The nanobody covered a surface where strands and loops ran between helices on the target, a response regulatory domain-containing protein from a Dehalococcoidia bacterium. Acidic and hydroxyl-bearing side chains lay there beside nonpolar ones. All structures and outcomes here were computed rather than measured, so every effect on binding is a prediction.

Target sequence: MQEQRRVLVVGRDTDDMDTVTSTLEGSGYSVTGTLHDDIAIDLAASSEFDAILMADMTQKERTELRGEVLRKQPKIKVVQAEGPESVLTLLKQALR

Starting nanobody: EVQLVESGGGLVQAGGSLRLSCVASGIILGKHLTAWYRQPPGNERDWVATIYRDRTYYADSVKGRFTVSRDNAKNTLYLQMNSLEPEDTATYYCWDEYNDIWGQGTLVTVSS

Backbone model:
């Protein structure tokens, strides 16, 4: 009974979000996606995630969200994606 | 046109139970994030619960007492509220993230 890795995806663009979440789910990840940082913080306070994947965000937004999420889950892996096509590679590297 | 309509609110004694419904039209629930929020009288809107796919999440204040669920055949989101406390008195709203729409709200009053 192997448990799925749990991934929180935070982004800004709905089409990119749909592509990223479908790609990760197709590779066996348990995915929750949101377009809002405050929701991501609430979710991270509510449940444990193995990784948070940040897409379509400015550097300032990523830095602020990373800080808030790490306060809730210090061991969470933080992944910053350049676009949907790189997300699997980056996530696998972060999670080994 | 996208609409969310809440129902099921009312007056209930402390310790009681109530089930809220949120019926969606113009979208199919289940693909994207939807949530329950509440606004106590004279206060700001607070997060209550979220459902994404089959994943559910709860604010600490309601964990173990509230359960969010979805009936895909009825395109309806539910909030089952058990062991209600006076502090649960609020107007309850459902929210759809992708369309950024709110329902009109349904009032829950919990008397001591």
């Amino acid at each position: 009974m192997q448990e799925q890795r749990r991934v929180l995806v935070v982004g800004r663009d709905t089409d990119d979000m749909d592509t990223v979440t479908s790609t990760l789910e197709g590779s066996g990840y348990s995915v929750t996606g949101t377009l809002h940082d405050d929701i991501a913080i609430d979710l991270a306070a509510s449940s444990e995630f193995d990784a948070i994947l940040m897409a379509d965000m400015t550097q300032k937004e990523r830095t602020e969200l990373r800080g808030e999420v790490l306060r809730k889950q210090p061991k969470i892996k933080v992944v910053q994606a350049e676009g949907p096509e790189s997300v699997l590679t980056l996530l696998k590297q972060a999670l080994r | 046109e996208v609409q969310l309509v809440e129902s099921g609110g009312g007056l209930v004694q402390a310790g009681g139970s109530l089930r809220l419904s949120c019926v969606a039209s113009g979208i199919i629930l289940g693909k994207h994030l939807t949530a329950w929020y509440r606004q106590p009288p004279g206060n700001e809107r607070d997060w209550v619960a979220t459902i994404y796919r089959d994943r559910t999440y709860y604010a600490d204040s309601v964990k173990g007492r509230f359960t969010v669920s979805r009936d895909n055949a009825k395109n309806t989101l539910y909030l089952q509220m058990n062991s209600l406390e006076p502090e649960d008195t609020a107007t309850y709203y459902c929210w759809d993230e992708y369309n950024d729409i709110w329902g009109q709200g349904t009032l829950v009053t919990v008397s001591s």

Residues are numbered sequentially along each chain, without an antibody numbering scheme. At the start, the binder's CDR1 touched target D18 and I39, CDR2 lay along the target's S30–G33 strand and its neighbors, and CDR3 met target T14, D18 and T34–H36. Framework residues reached target D42 and S46. Each round made substitutions in the best binder so far, called the reference.

## Round 1: E97F

E97F, in CDR3, scored far below the reference. The glutamate had hydrogen-bonded to target T34, H36 and the backbone of L35. The variant had no reliable pose, so its contacts could not be read. A phenyl ring cannot replace those bonds, which probably helped locate the loop.

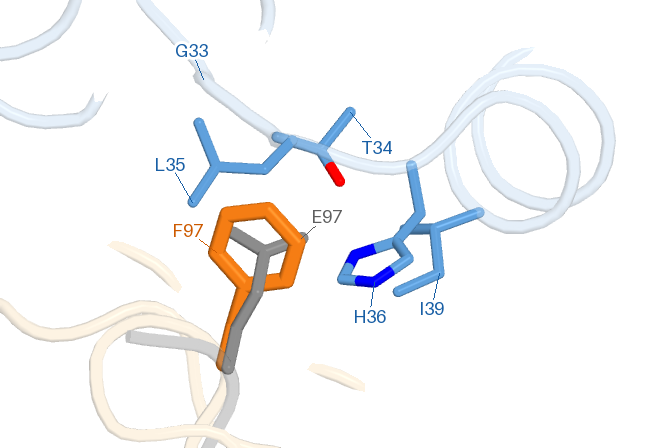
E97F, laid onto the earlier pose, is shown near target T34, L35 and H36, with the old side chain gray, the new one orange and target residues blue. Only one of the repeated predictions is pictured each time, with dashes for its possible hydrogen bonds; the text counts only contacts that most of the models share.

## Round 2: Y52F

Y52F, in CDR2, scored above the reference and replaced it. The ring still rested on target V31, T32 and G33, and now reached T21 as well. The tyrosine hydroxyl had made no hydrogen bond to the target, so removing it may have let the ring settle without burying an unpaired polar group.

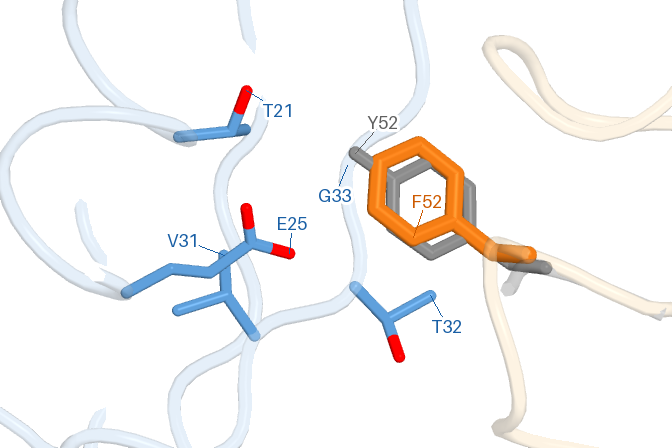
Y52F is shown with target T21, V31, T32 and G33.

## Round 3: Y98F

With Y98F in CDR3, the design scored level with the reference, which was kept. Both rings lay against target T14, suggesting that the hydroxyl added little here.

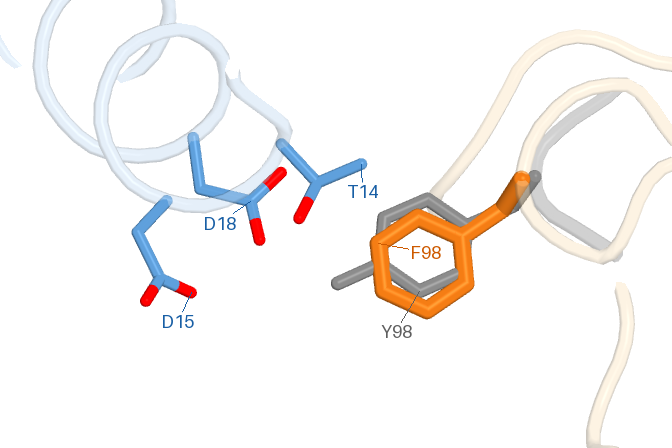
Y98F is shown beside target T14, D15 and D18.

## Round 4: Y57H

The CDR2 substitution Y57H scored above the reference and was carried forward. Histidine preserved the hydrogen bond to target T32 and the packing against T32, L43, S47 and F49, while adding a hydrogen bond to S47. A compact ring with two nitrogens plausibly suited this mixture of hydroxyls and nonpolar surface. Nearby, binder Y58 and D60 gained contact with target S46, although binder T50 left target L43.

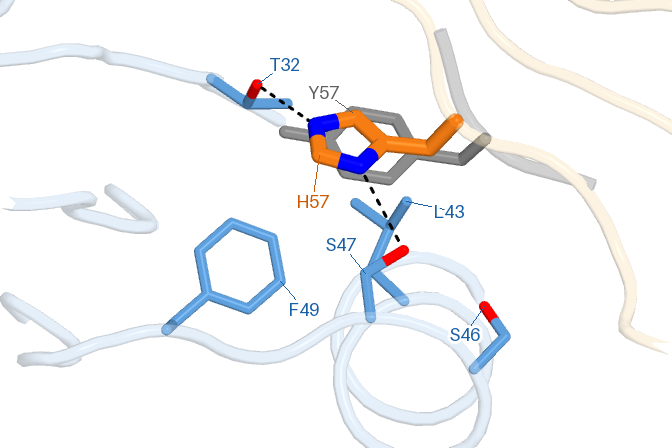
Y57H is shown among target T32, L43, S47 and F49.

## Round 5: F52A, R55I and Y58S

Together, the CDR2 substitutions F52A, R55I and Y58S scored far below the reference. Alanine only grazed target T32 and L43, leaving the strand without its aromatic cover. Isoleucine gave up arginine's hydrogen bond to target S30 and lay against T32, S47 and F49, while serine lost the backbone bond to target S46.

The binder shifted, and its framework W47 came away from target D42, L43 and S46. Losing the F52 ring was a plausible cause, but no substitution was tested alone.

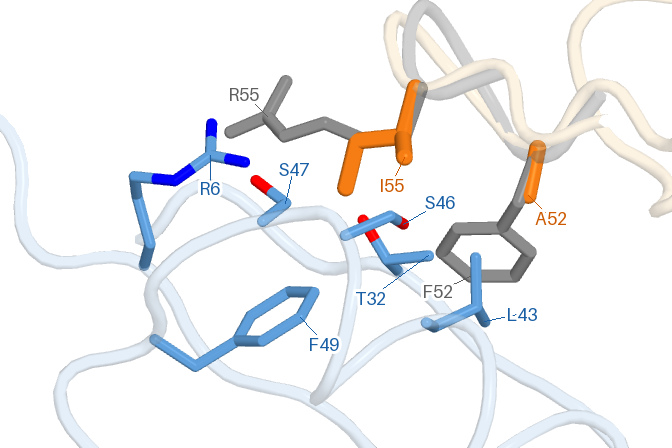
R55I and F52A are shown near target T32, L43, S47 and F49, with the old binder laid onto the new pose.

## Round 6: D54T, R55N and E97D

Combining D54T and R55N in CDR2 with E97D in CDR3 gave a design that scored above the reference and took its place. Position 54 had no stable target contact before or after. Asparagine kept the bond to target S30 and added one to the backbone of V31. Aspartate retained the bonds to target T34, H36 and the L35 backbone, with less packing.

Binder W47 and T50 gained contact with target I39 as binder L33 withdrew from it, and binder D100 met target H36. Shorter polar side chains may have allowed a closer fit, though the gain belonged to the set as a whole.

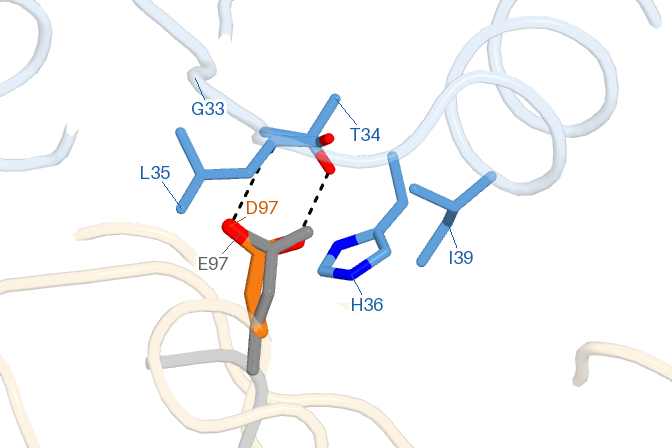
E97D is shown with target T34, L35 and H36.

## Round 7: Y98E

Y98E scored about even with the reference and was not adopted. In this reference, the tyrosine lay against target T14, M17, D18 and L35 and hydrogen-bonded to D18. Glutamate touched only T14. The lost contacts did not explain the unchanged outcome, and apparently mattered little.

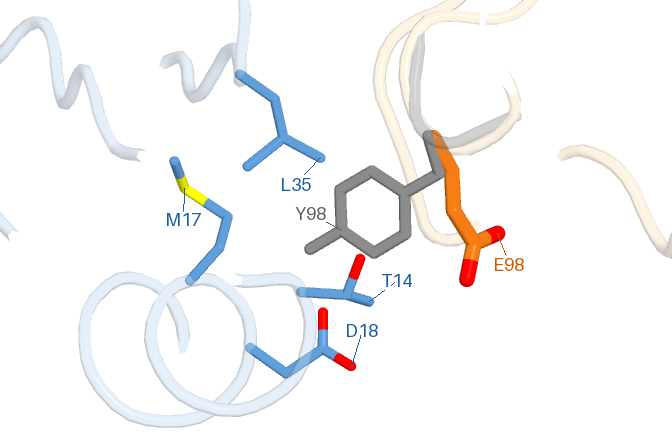
Y98E is shown near target T14, M17, D18 and L35.

## Round 8: D97P

D97P left the design scoring far below the reference. Proline made a backbone hydrogen bond to target H36 and leaned on H36 and I39, but the bonds to T34 and the L35 backbone disappeared. Binder W47 and T50 also lost target I39. The missing carboxylate probably hurt, and proline's rigid backbone may have added to the cost.

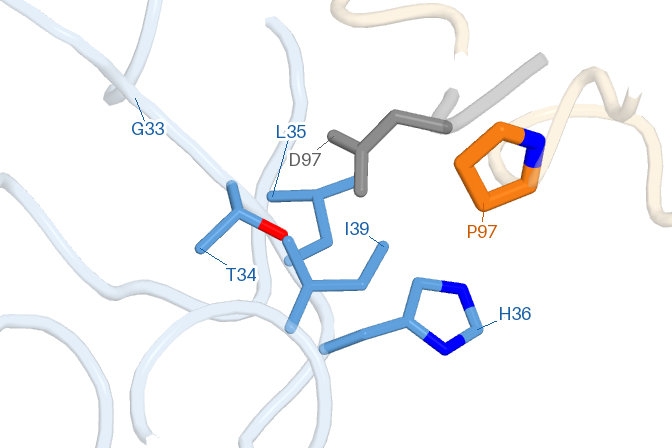
D97P is shown with target T34, L35, H36 and I39.

## Round 9: Y58V, A59L and D100Q

A variant carrying Y58V and A59L in CDR2 and D100Q in CDR3 scored far below the reference. Valine only brushed target S46, without the former backbone bond, and leucine lost alanine's faint contact there. Glutamine gained a hydrogen bond to target H36.

Elsewhere, binder W47 and T50 left target I39, and binder K63 stopped packing against target S46. The changes at 58 and 59 may have disturbed the neighboring framework, but their effects could not be separated from that of D100Q.

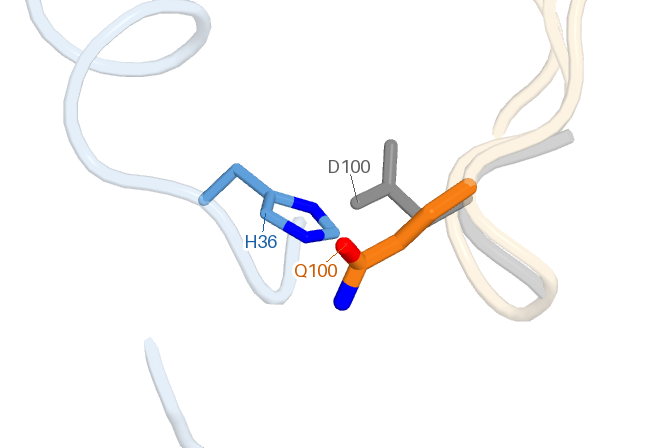
D100Q is shown beside target H36.

## Round 10: D97S

On its own, D97S scored below the reference. Only a backbone hydrogen bond to target H36 remained at this position, and binder D100 lost its contact with H36. Being polar was evidently insufficient: serine probably lacked the reach and the paired oxygens that let a carboxylate engage target T34, L35 and H36 together.

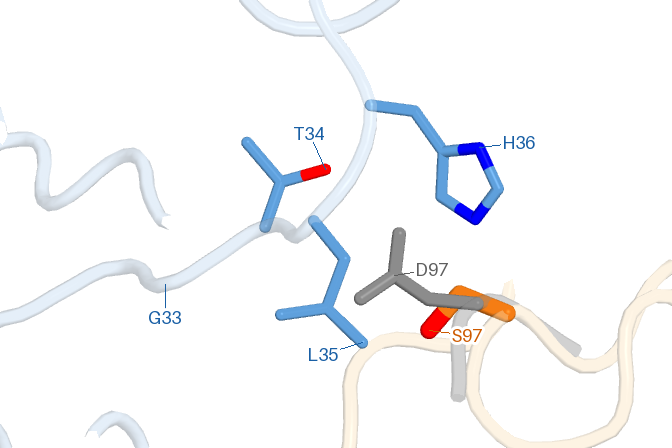
D97S is shown next to target T34, L35 and H36.

## Round 11: R53M, D97G and Y98W

R53M in CDR2, joined by D97G and Y98W in CDR3, scored below the reference. Methionine still touched target E25 but lost arginine's salt bridge to it and hydrogen bond to T21. Glycine held only a backbone bond to target H36. Tryptophan spread over target T14, M17 and G33–L35, without the bond to D18. Losing the carboxylate at 97 could account for the decline, as in round 10, although this combination did not isolate it.

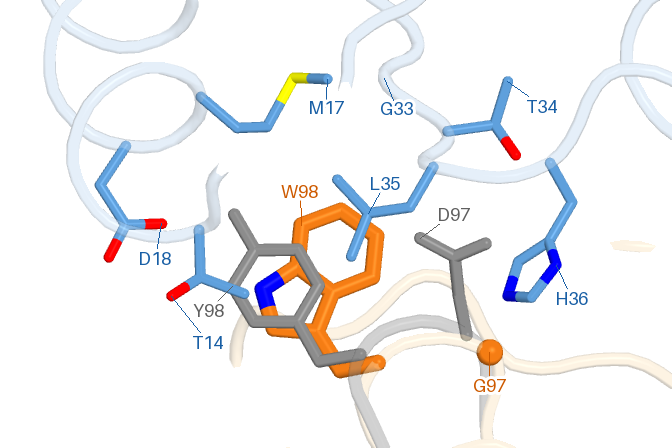
Y98W and D97G are shown with target T14, M17, D18 and T34–H36.

## Round 12: Y98F

Tried in the newer reference, Y98F again scored on a par with tyrosine and was set aside. Phenylalanine kept target T14 but lost M17, D18 and L35. As with glutamate, the result suggested that the hydrogen bond to D18 was dispensable.

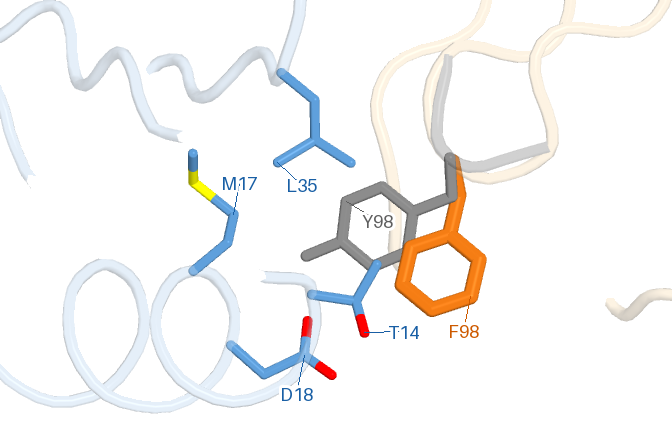
Y98F is shown near target T14, M17, D18 and L35.

## Round 13: L33F

The CDR1 substitution L33F scored far below the reference. Leucine had only skimmed target T32, G33, T34 and I39, whereas phenylalanine pressed against T32, T34, I39 and L43. Meanwhile binder W47 and T50 lost target I39, and binder D60 lost target S46. The larger ring may have acted as a wedge, making its own contacts at its neighbors' expense.

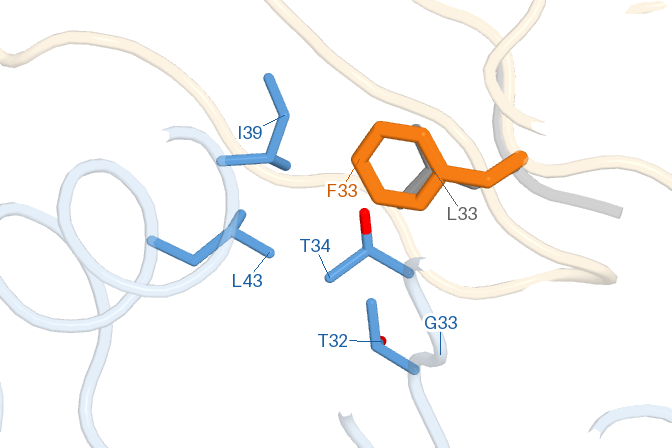
L33F is shown among target T32, T34, I39 and L43.

## Round 14: Y98F, N99S and D100N

The CDR3 substitutions Y98F, N99S and D100N together scored much the same as the reference, which stayed. Phenylalanine kept tyrosine's packing but not its bond to target D18. Position 99 still had no lasting target contact, and asparagine lay against target H36 as aspartate had. Binder Y58 lost its backbone bond to target S46. This end of CDR3 appeared to tolerate modest changes, including loss of a charge.

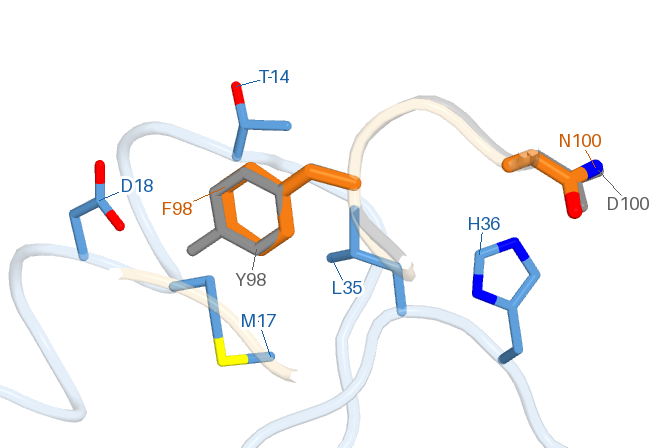
Y98F and D100N are shown with target T14, M17, D18, L35 and H36.

## Round 15: D100Y

D100Y scored neither above nor below the reference and was not retained. Tyrosine rested on target H36, as the much smaller aspartate had, and binder Y58 again lost its bond to target S46. The contact with H36 seemed to demand no particular size or charge.

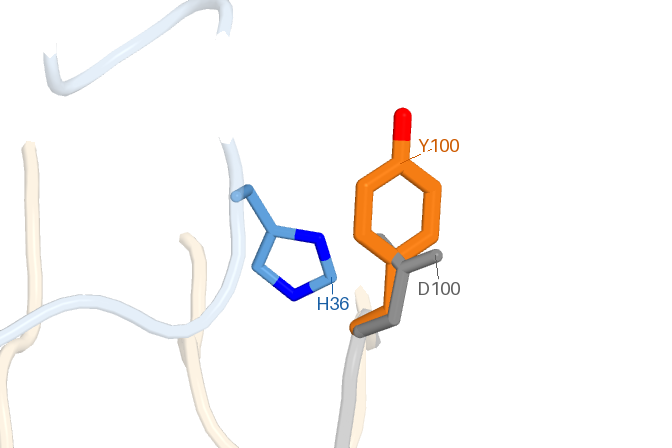
D100Y is shown beside target H36.

## Round 16: R53I

With R53I, the design scored alongside the reference, which remained in place. Isoleucine scarcely reached target E25, giving up both the salt bridge and the hydrogen bond to target T21. Binder Y58's bond to target S46 also disappeared. The contacts alone would have suggested a penalty, but polar interactions can contribute little when water competes for the same groups.

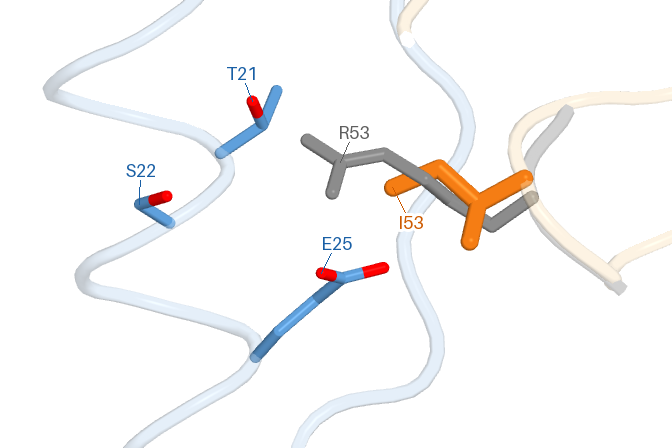
R53I is shown near target T21, S22 and E25.

## Round 17: Y58F

Y58F, in CDR2, scored level with the reference and was not carried forward. The hydrogen bond to target S46 persisted. Because it came from the binder's backbone, it had no need of the tyrosine hydroxyl.

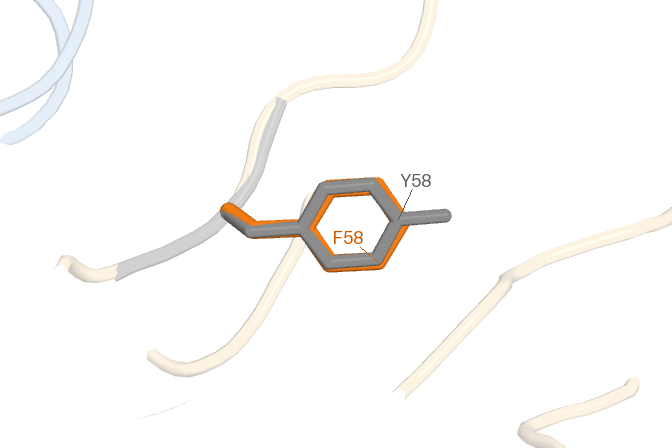
Y58F is shown with no target residue close enough to be drawn.

## Round 18: A59H

For A59H, also in CDR2, the design scored about the same as the reference, which was kept. Histidine, like alanine, only grazed target S46. A backbone bond to S46 now came from binder D60 instead of Y58, and binder Y98 gained a bond to the target's T14 backbone. Position 59 apparently had room for a larger side chain but gained nothing from it.

##

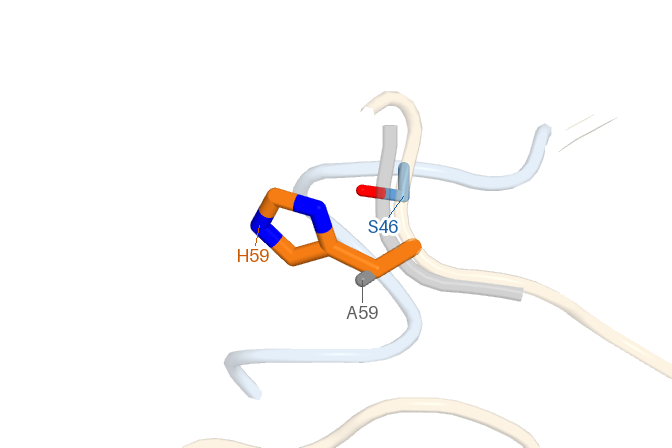
A59H is shown beside target S46.

## The design and its interface

The best design was the reference from round 6, carrying Y52F, D54T, R55N, Y57H and E97D. It scored far above the starting nanobody, and its interface was predicted with confidence.

Final nanobody: EVQLVESGGGLVQAGGSLRLSCVASGIILGKHLTAWYRQPPGNERDWVATIFRTNTHYADSVKGRFTVSRDNAKNTLYLQMNSLEPEDTATYYCWDDYNDIWGQGTLVTVSS

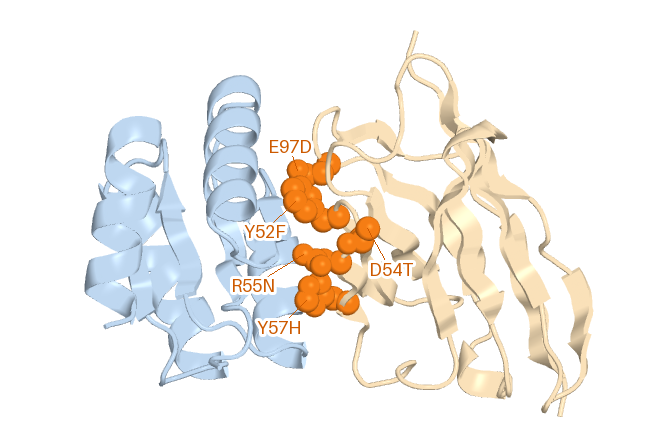
The whole final complex is shown with the target pale blue, the binder pale orange and the side chains that differ from the start as orange spheres.

The predictions favored a carboxylate at binder position 97, bonded to target T34, H36 and the L35 backbone. In CDR2 they favored phenylalanine at 52 over target T21 and V31–G33, and histidine at 57 between target T32 and S47. Asparagine at 55 bonded to the same strand, though it was tested only in combination. Binder W47, T50 and W95 covered target I39 and were never substituted.

Binder positions 53, 59, 98 and 100 accepted quite different side chains with little predicted effect, and 58 accepted either aromatic residue tried. The models argued against removing the acid at 97, enlarging L33 to phenylalanine, or adopting the combinations that stripped the rings from 52 or 58. They favored well-fitted rings and precisely placed polar groups, with enough room left for the framework to lie against the target.